Designing a minibinder for flagellar protein FliS

The target is flagellar protein FliS from Alphaproteobacteria: MQHNVHQLGVQAYGAARRTQTPLRVIVELYDAMLCAVAHAKQAKLEGRPENEFRAVERATQVLLGLDGVLNHDDSRARPLAETLHAYYKTTLVQVHRARAAKSPDAELRYASVQRQILTMREAFAAVAGVPSLVAQRSEKTA

The starting binder is: IRELLKFFLDVVNDMSPEQREMLQRILAGVMNPEKLFDLYRKIRKDDDDDDWDSDEVIEEVLDSDSDEDSDELSDKVEMALNIIFKPVEEVKKL

Co-folded model of the target and the binder:
Amino acid sequence: MQHNVHQLGVQAYGAARRTQTPLRVIVELYDAMLCAVAHAKQAKLEGRPENEFRAVERATQVLLGLDGVLNHDDSRARPLAETLHAYYKTTLVQVHRARAAKSPDAELRYASVQRQILTMREAFAAVAGVPSLVAQRSEKTA
Amino acid sequence: IRELLKFFLDVVNDMSPEQREMLQRILAGVMNPEKLFDLYRKIRKDDDDDDWDSDEVIEEVLDSDSDEDSDELSDKVEMALNIIFKPVEEVKKL
Repeated sequence: MQHNVHQLGVQAYGAARRTQTPLRVIVELYDAMLCAVAHAKQAKLEGRPENEFRAVERATQVLLGLDGVLNHDDSRARPLAETLHAYYKTTLVQVHRARAAKSPDAELRYASVQRQILTMREAFAAVAGVPSLVAQRSEKTA
Repeated sequence: IRELLKFFLDVVNDMSPEQREMLQRILAGVMNPEKLFDLYRKIRKDDDDDDWDSDEVIEEVLDSDSDEDSDELSDKVEMALNIIFKPVEEVKKL
């Protein structure tokens, strides 16, 4: 008995997703980055600096990795790669500024980073054909 | 920013399957796929510390409703969206 598409998608994960596209992988990496920043924000709120450091390190790992996979050699893609590079660089700076800040400024900075990452995640998801997290939430509450 | 994202999603959803596939190929060309998949595997290998459900994290972000109007942050998000819109405009011209 199949109750919803979300559960079916998870169980068929290996069968239906054995051939992943680069854009879908990008979306998954953005989701990991969102989780890492959320963990850093929560750790700041709880006064757990070791946990915050680990979460920022993970967000940094994803950001530096995404920046490092950019293809600057393709003349057609180069302008987008350069702009994404600037975006990742700026995002990385903002994450580390949030970690260095004190409450309540730190939480505001983390929240701004989260919204920035979510916006880009939704843009890539739309192009990749991955379901929108915003649309899925509205559908659930409707 | 949310209004800009909704406008972008409407544009992408109105594209034909052929136009969408072309846009996907253009955007995929921005990354080195071998390095991208290596990064993905590395990130997933470190997921043994999953304390949080990603769905819960995303709902928390959506519920925060923090209306911080930082012009610097909004400008960078708009620039990134305009970059993605640029390939969409090129596809429509074809």

Every structure and binding outcome described here is computed, not measured.

What verdict describes the predicted consequence of the binder edit L23->M for binding? None. Leucine and methionine both rest against the target's V127 from the binder's second helix, so either hydrophobic side chain seems to serve. The starting design remains the current lead.

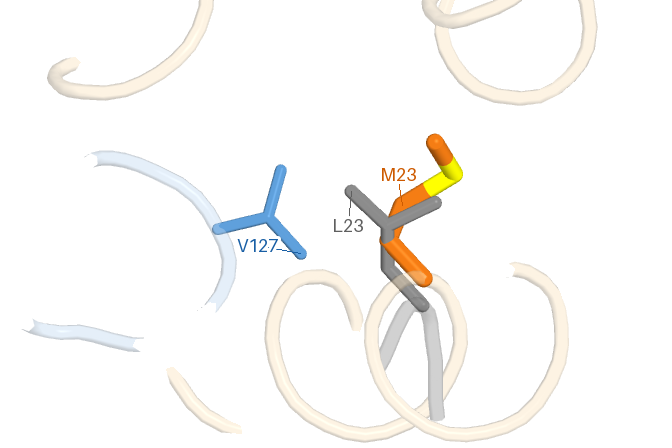
L23->M beside target V127, with the old side chain gray, the new one orange and target residues blue. These views use one predicted model apiece and draw its polar contacts as dashes; some don't hold up in repeat predictions, and the text doesn't count them.

If K76->L goes into the fifth helix, is the complex more or less stable? More stable, by prediction. Lysine lies against the target's T90, while leucine also reaches its A86 and Y87. This uncharged patch probably suits a hydrocarbon better than a charged side chain. The mutant becomes the current lead.

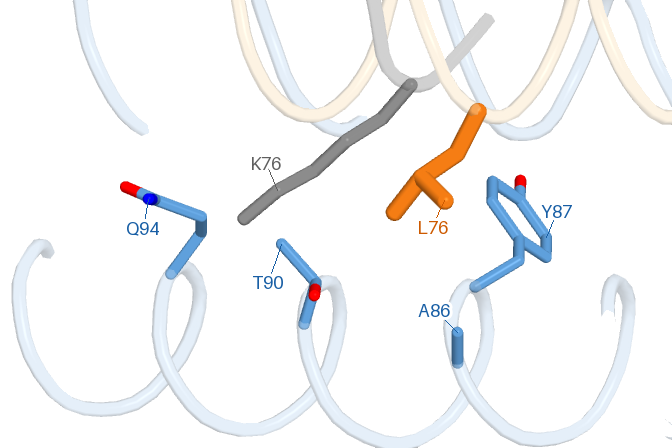
K76->L near target A86, Y87 and T90.

True or false: with Y40->H, the binder no longer binds as well as the current lead? False; it is predicted to bind about as well. From the third helix, histidine preserves tyrosine's contacts with target V25, E28 and L29, including the hydrogen bond to E28. A smaller polar ring apparently suffices, but the edit is not kept.

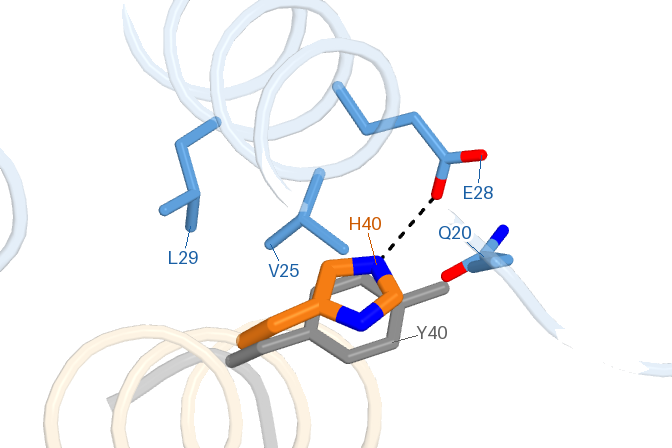
Y40->H among target V25, E28 and L29.

What is the effect of L5->A with S66->N on binding? Neutral, as modelled. In the first helix, alanine gives up leucine's packing against target T119 and E122, while the loop asparagine finds no lasting partner. Binder F8 gains target T119, which may compensate. Neither edit is kept.

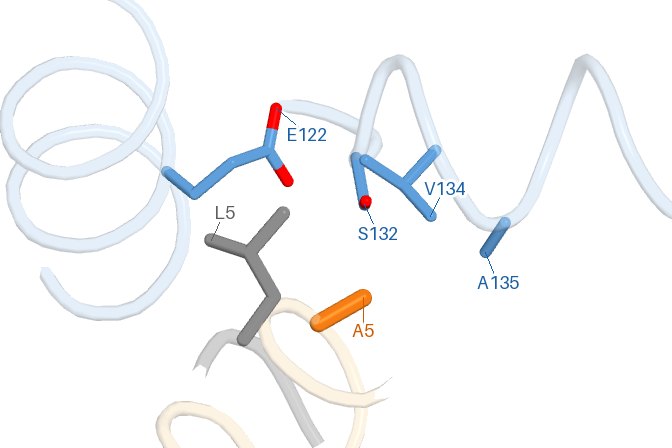
L5->A near target E122 and V134, with the old binder laid onto the new pose.

Are E72->K and I84->M together likely to harm binding? Yes, they are predicted to be harmful. In the fifth helix, lysine loses glutamate's contact with target T90, and methionine meets target V127 where isoleucine met L80. Either change could be responsible, and both are dropped.

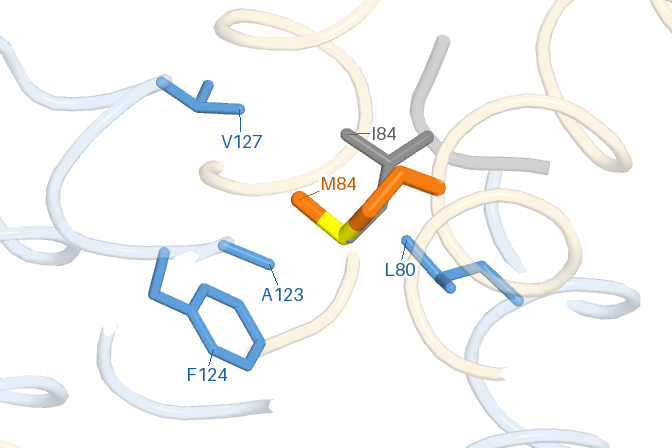
I84->M with target L80 and V127.

How would you describe the consequence of L36->H with L76->V? A steep predicted decline, with no reliable placement of the binder. In the current lead, L36 nestles among target P22, V25 and I26, and L76 covers target A86, Y87 and T90. A polar ring may suit the first patch poorly and valine may fall short of the second, but their effects cannot be separated. Both are discarded.

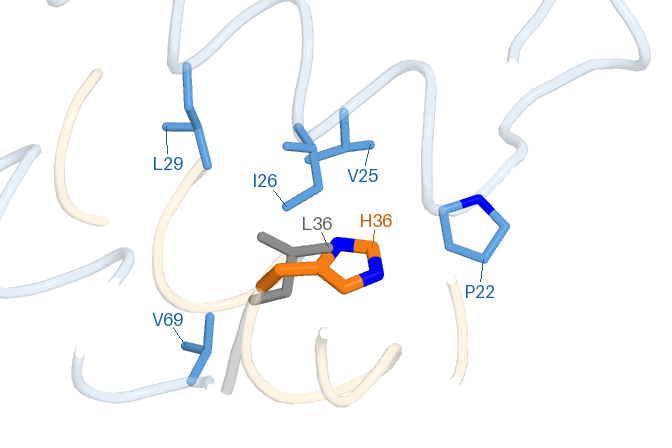
L36->H with target P22, V25 and I26.

Would K35->R with F85->R make the complex more or less stable? Less stable, in the prediction. In the third helix, R35 keeps the contact with target V69 and adds a hydrogen bond to the backbone of target G68. Position 85, in the fifth helix, has no regular partner either way. Binder D69 loses its salt bridge to target R115, but the edited sites offer no clear explanation. The current lead stands.

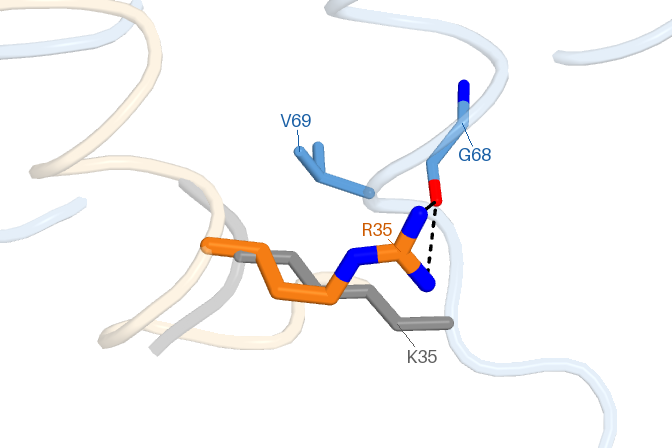
K35->R beside target G68 and V69.

Is it true that F8->M binds less well than the current lead? No; predicted binding is about equal. Phenylalanine in the first helix leans on target A123 and A126, whereas flexible methionine lies along T119, E122 and A123. It looks like an even trade, and F8 stays.

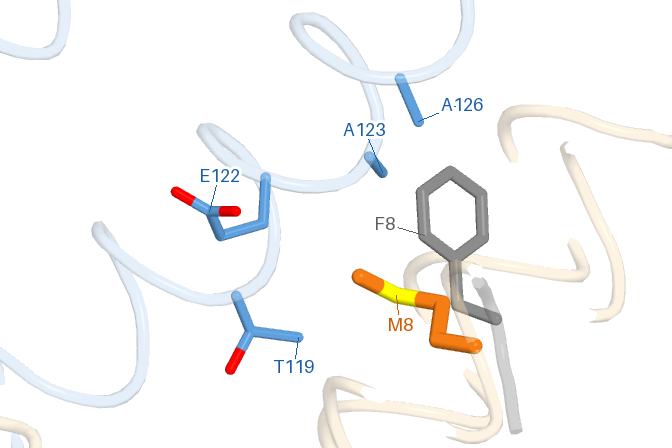
F8->M along target T119, E122, A123 and A126.

What effect do V30->S and I58->A have together? A positive one, as computed. Serine in the second helix retains the backbone hydrogen bond with target N71 and contact with its L80 and A81, but lets go of A77. Alanine in the fourth helix keeps target L118 and L133 but loses R121. Contacts also shift along the first helix, and the source of the gain is unclear. This mutant becomes the current lead.

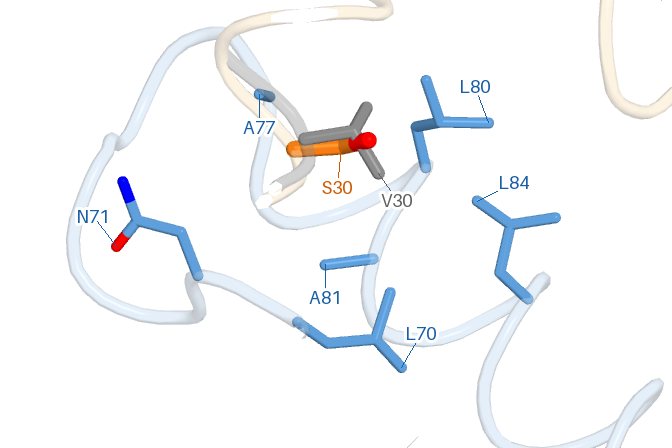
V30->S near target N71, A77, L80 and A81.

Is W52->E likely to harm binding? Yes, harm is predicted. The loop tryptophan only grazes target C35, and glutamate only grazes target D31. Repulsion between the acids may contribute, as may contacts lost from the binder's first helix. W52 stays.

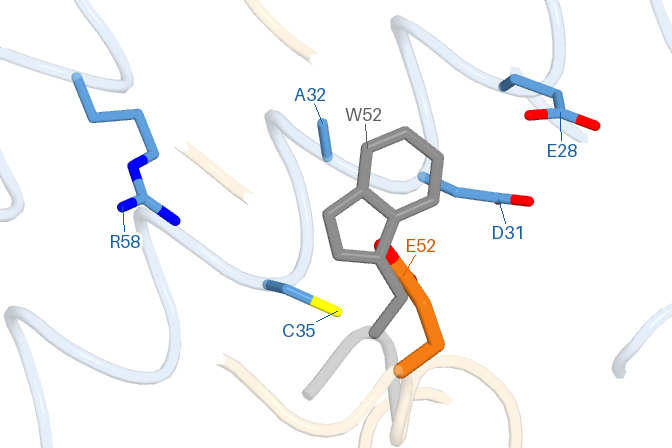
W52->E near target D31 and C35.

Which word sums up the predicted consequence of S54->Q? Decline. Serine in the fourth helix touches target D31 and L133, while glutamine holds only D31. The longer side chain may fit this spot poorly, and it is not kept.

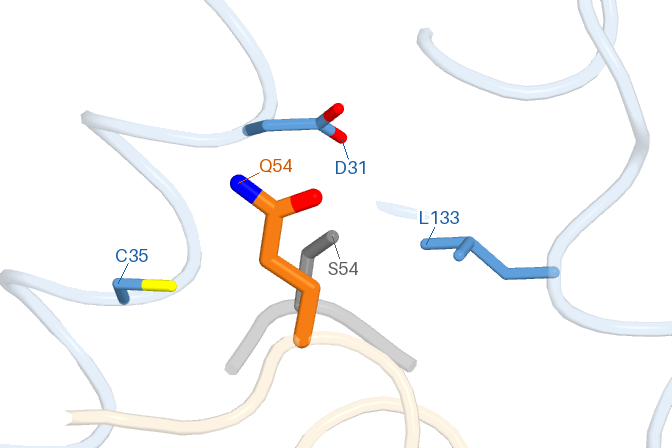
S54->Q with target D31 and L133.

With the loop edits W52->F and S70->D, is the complex more or less stable? Less stable, as modelled. Aspartate gains a salt bridge to target R115 where serine had no partner, while phenylalanine loses tryptophan's light touch on target C35. Both mutants lacking W52 fare worse, hinting that it matters more than its contacts suggest, though S70->D could share the blame. Neither edit is kept.

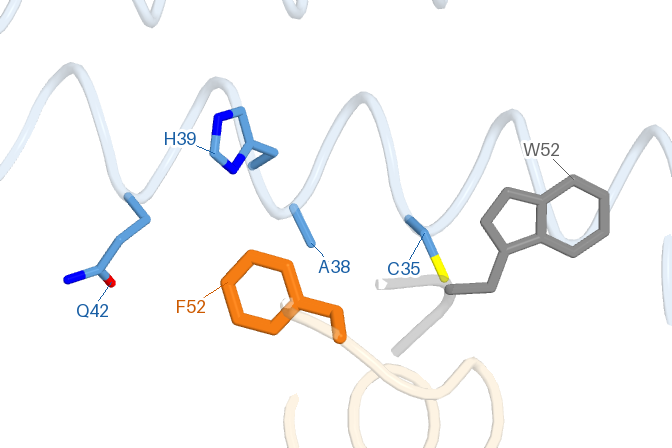
W52->F near target C35 and H39, with the old binder laid onto the new pose.

True or false: D48->Y with P87->Y binds less well than the current lead? False; it is predicted to bind far better. Neither original residue engages the target consistently. Now the binder's loop residue Y48 lies against target H39, A55 and R58, hydrogen bonding to H39. Its fifth-helix Y87 meets target R76 and L80, hydrogen bonding to the R76 backbone. Tyrosine's broad ring and hydroxyl plausibly suit these partly polar surfaces, though the binder also shifts position and neither edit can take sole credit. Both enter the current lead.

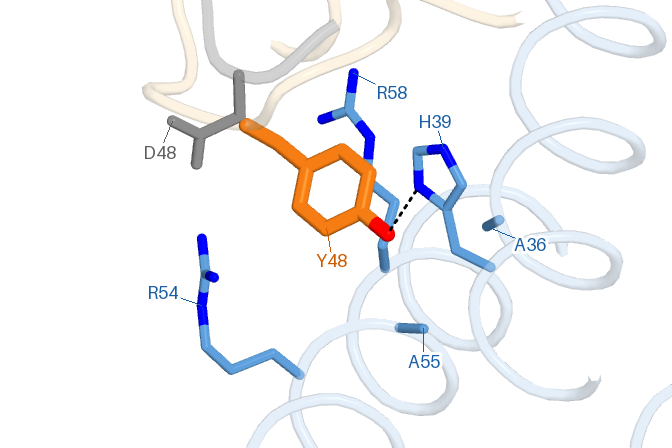
D48->Y among target H39, A55 and R58.

What is the effect of F37->Q with D50->S? Neutral, by prediction. In the third helix, phenylalanine covers target R17, Q20, P22 and V25, a region glutamine merely brushes. In the loop, serine forfeits the salt bridge to target R58, but binder D49 forms one instead, perhaps making up for it. The current lead is unchanged.

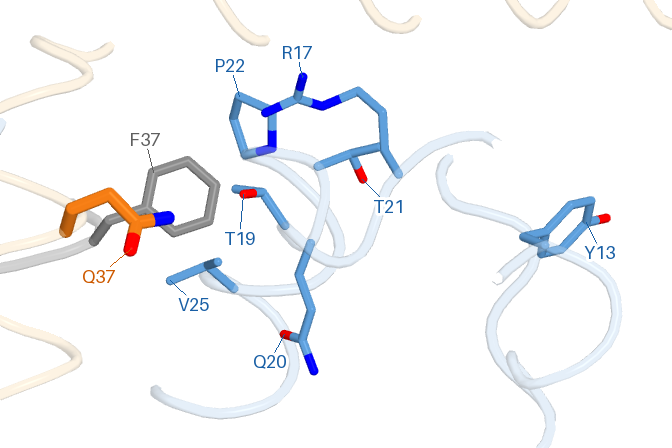
F37->Q near target R17, Q20, P22 and V25.

Are R44->V and M79->K likely to harm binding? No, they are expected to be neutral. Position 44, in the third helix, has no lasting partner before or after. Lysine in the fifth helix settles against target T83, which methionine only skims. Binder Y48 loses its hold on target H39, suggesting that this contact is dispensable. Neither edit is adopted.

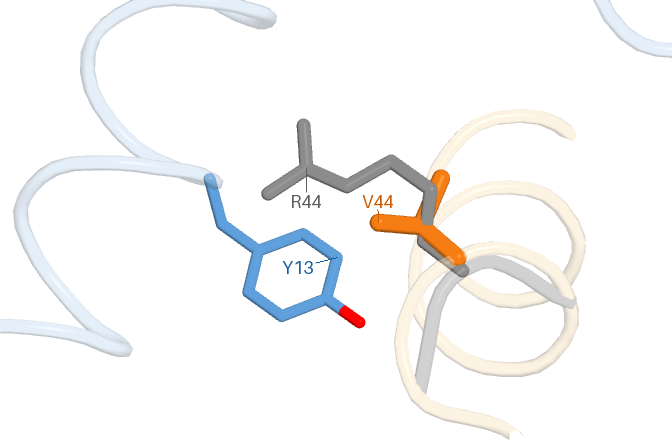
R44->V with target Y13.

How would you sum up the consequence of Y87->D with E90->L in the binder's fifth helix? A large predicted decline. Aspartate loses tyrosine's hydrogen bond to target R76 and its packing against R76 and L80, while leucine loses glutamate's faint contact with R76. The missing ring is the likelier cause, although the pairing leaves that unproven. Both are rejected.

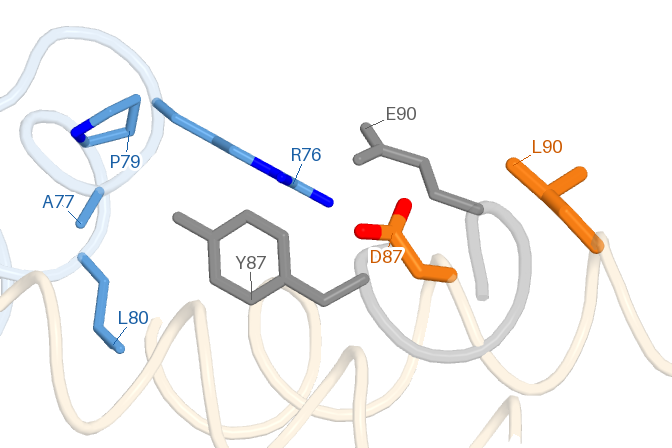
Y87->D and E90->L near target R76, P79 and L80.

Would V77->H leave the complex more or less stable? Less stable, as computed. Valine in the fifth helix sits among target Y87, Q116, T119 and M120. Histidine keeps those neighbours and even hydrogen bonds to the target's Y87 and Q116. Burying a larger, polar ring may cost more than these bonds repay, and V77 stays.

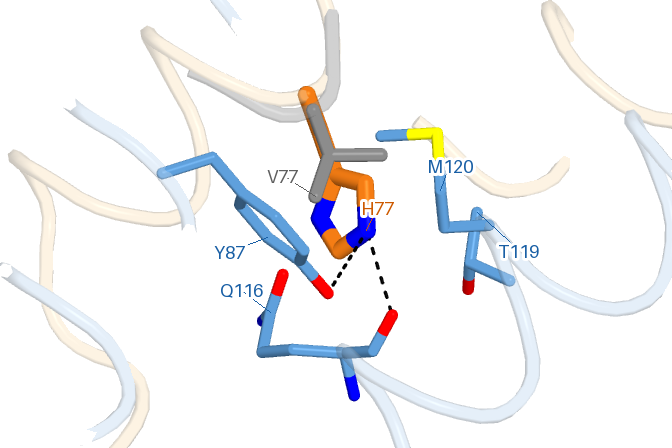
V77->H among target Y87, Q116, T119 and M120.

Is it true that E34->A with F37->K binds less well than the current lead? No; predicted binding is about the same. In the third helix, position 34 has no regular partner either way, and lysine abandons phenylalanine's contacts with target R17, Q20, P22 and V25. Again that ring appears dispensable. Neither edit is kept.

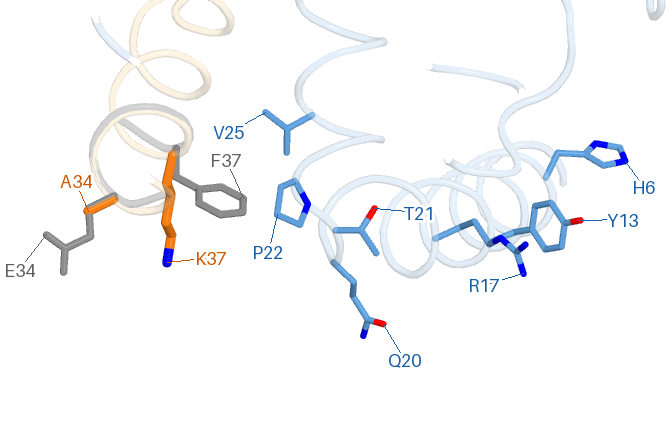
F37->K and E34->A with target R17, Q20, P22 and V25.

The best design overall, predicted to bind far better than the start, carries V30->S, D48->Y, I58->A, K76->L and P87->Y: IRELLKFFLDVVNDMSPEQREMLQRILAGSMNPEKLFDLYRKIRKDDYDDDWDSDEVAEEVLDSDSDEDSDELSDLVEMALNIIFKYVEEVKKL

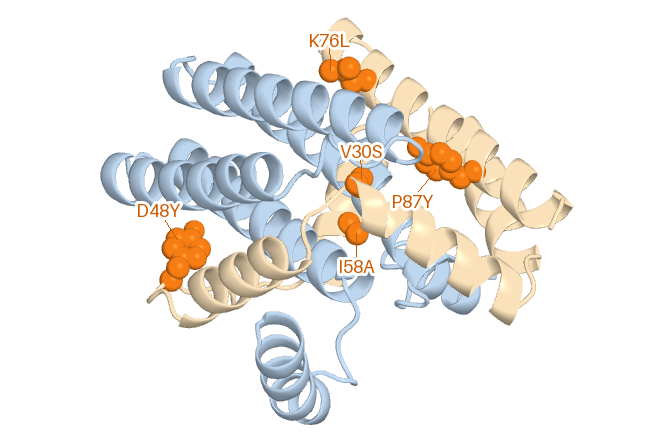
The whole final complex, with the target pale blue, the binder pale orange and side chains that differ from the start as orange spheres.

What, then, does FliS want from a binder? The predictions favor a hydrophobic face on the fifth helix, with leucine at 76 and compact valine at 77 around the target's Y87. They strongly favor the pair of tyrosines at binder positions 48 and 87, which reach the target's R58 and its R76 and L80, respectively. Small residues at binder positions 30 and 58 are also favored as a pair, and tryptophan at 52 and serine at 54 are best left alone. Hydrophobic L36 and I84 look worth keeping in the binder, though each is changed only alongside another edit.

Binder positions 8 and 23 tolerate methionine, 40 tolerates histidine, and 37 can lose its ring. The predictions argue against lysine at 76, histidine at 77, glutamine at 54 and an acid at 52 or, probably, 87. They also warn against trusting a new hydrogen bond or salt bridge alone, since a mutant can gain one and still be predicted to bind less well.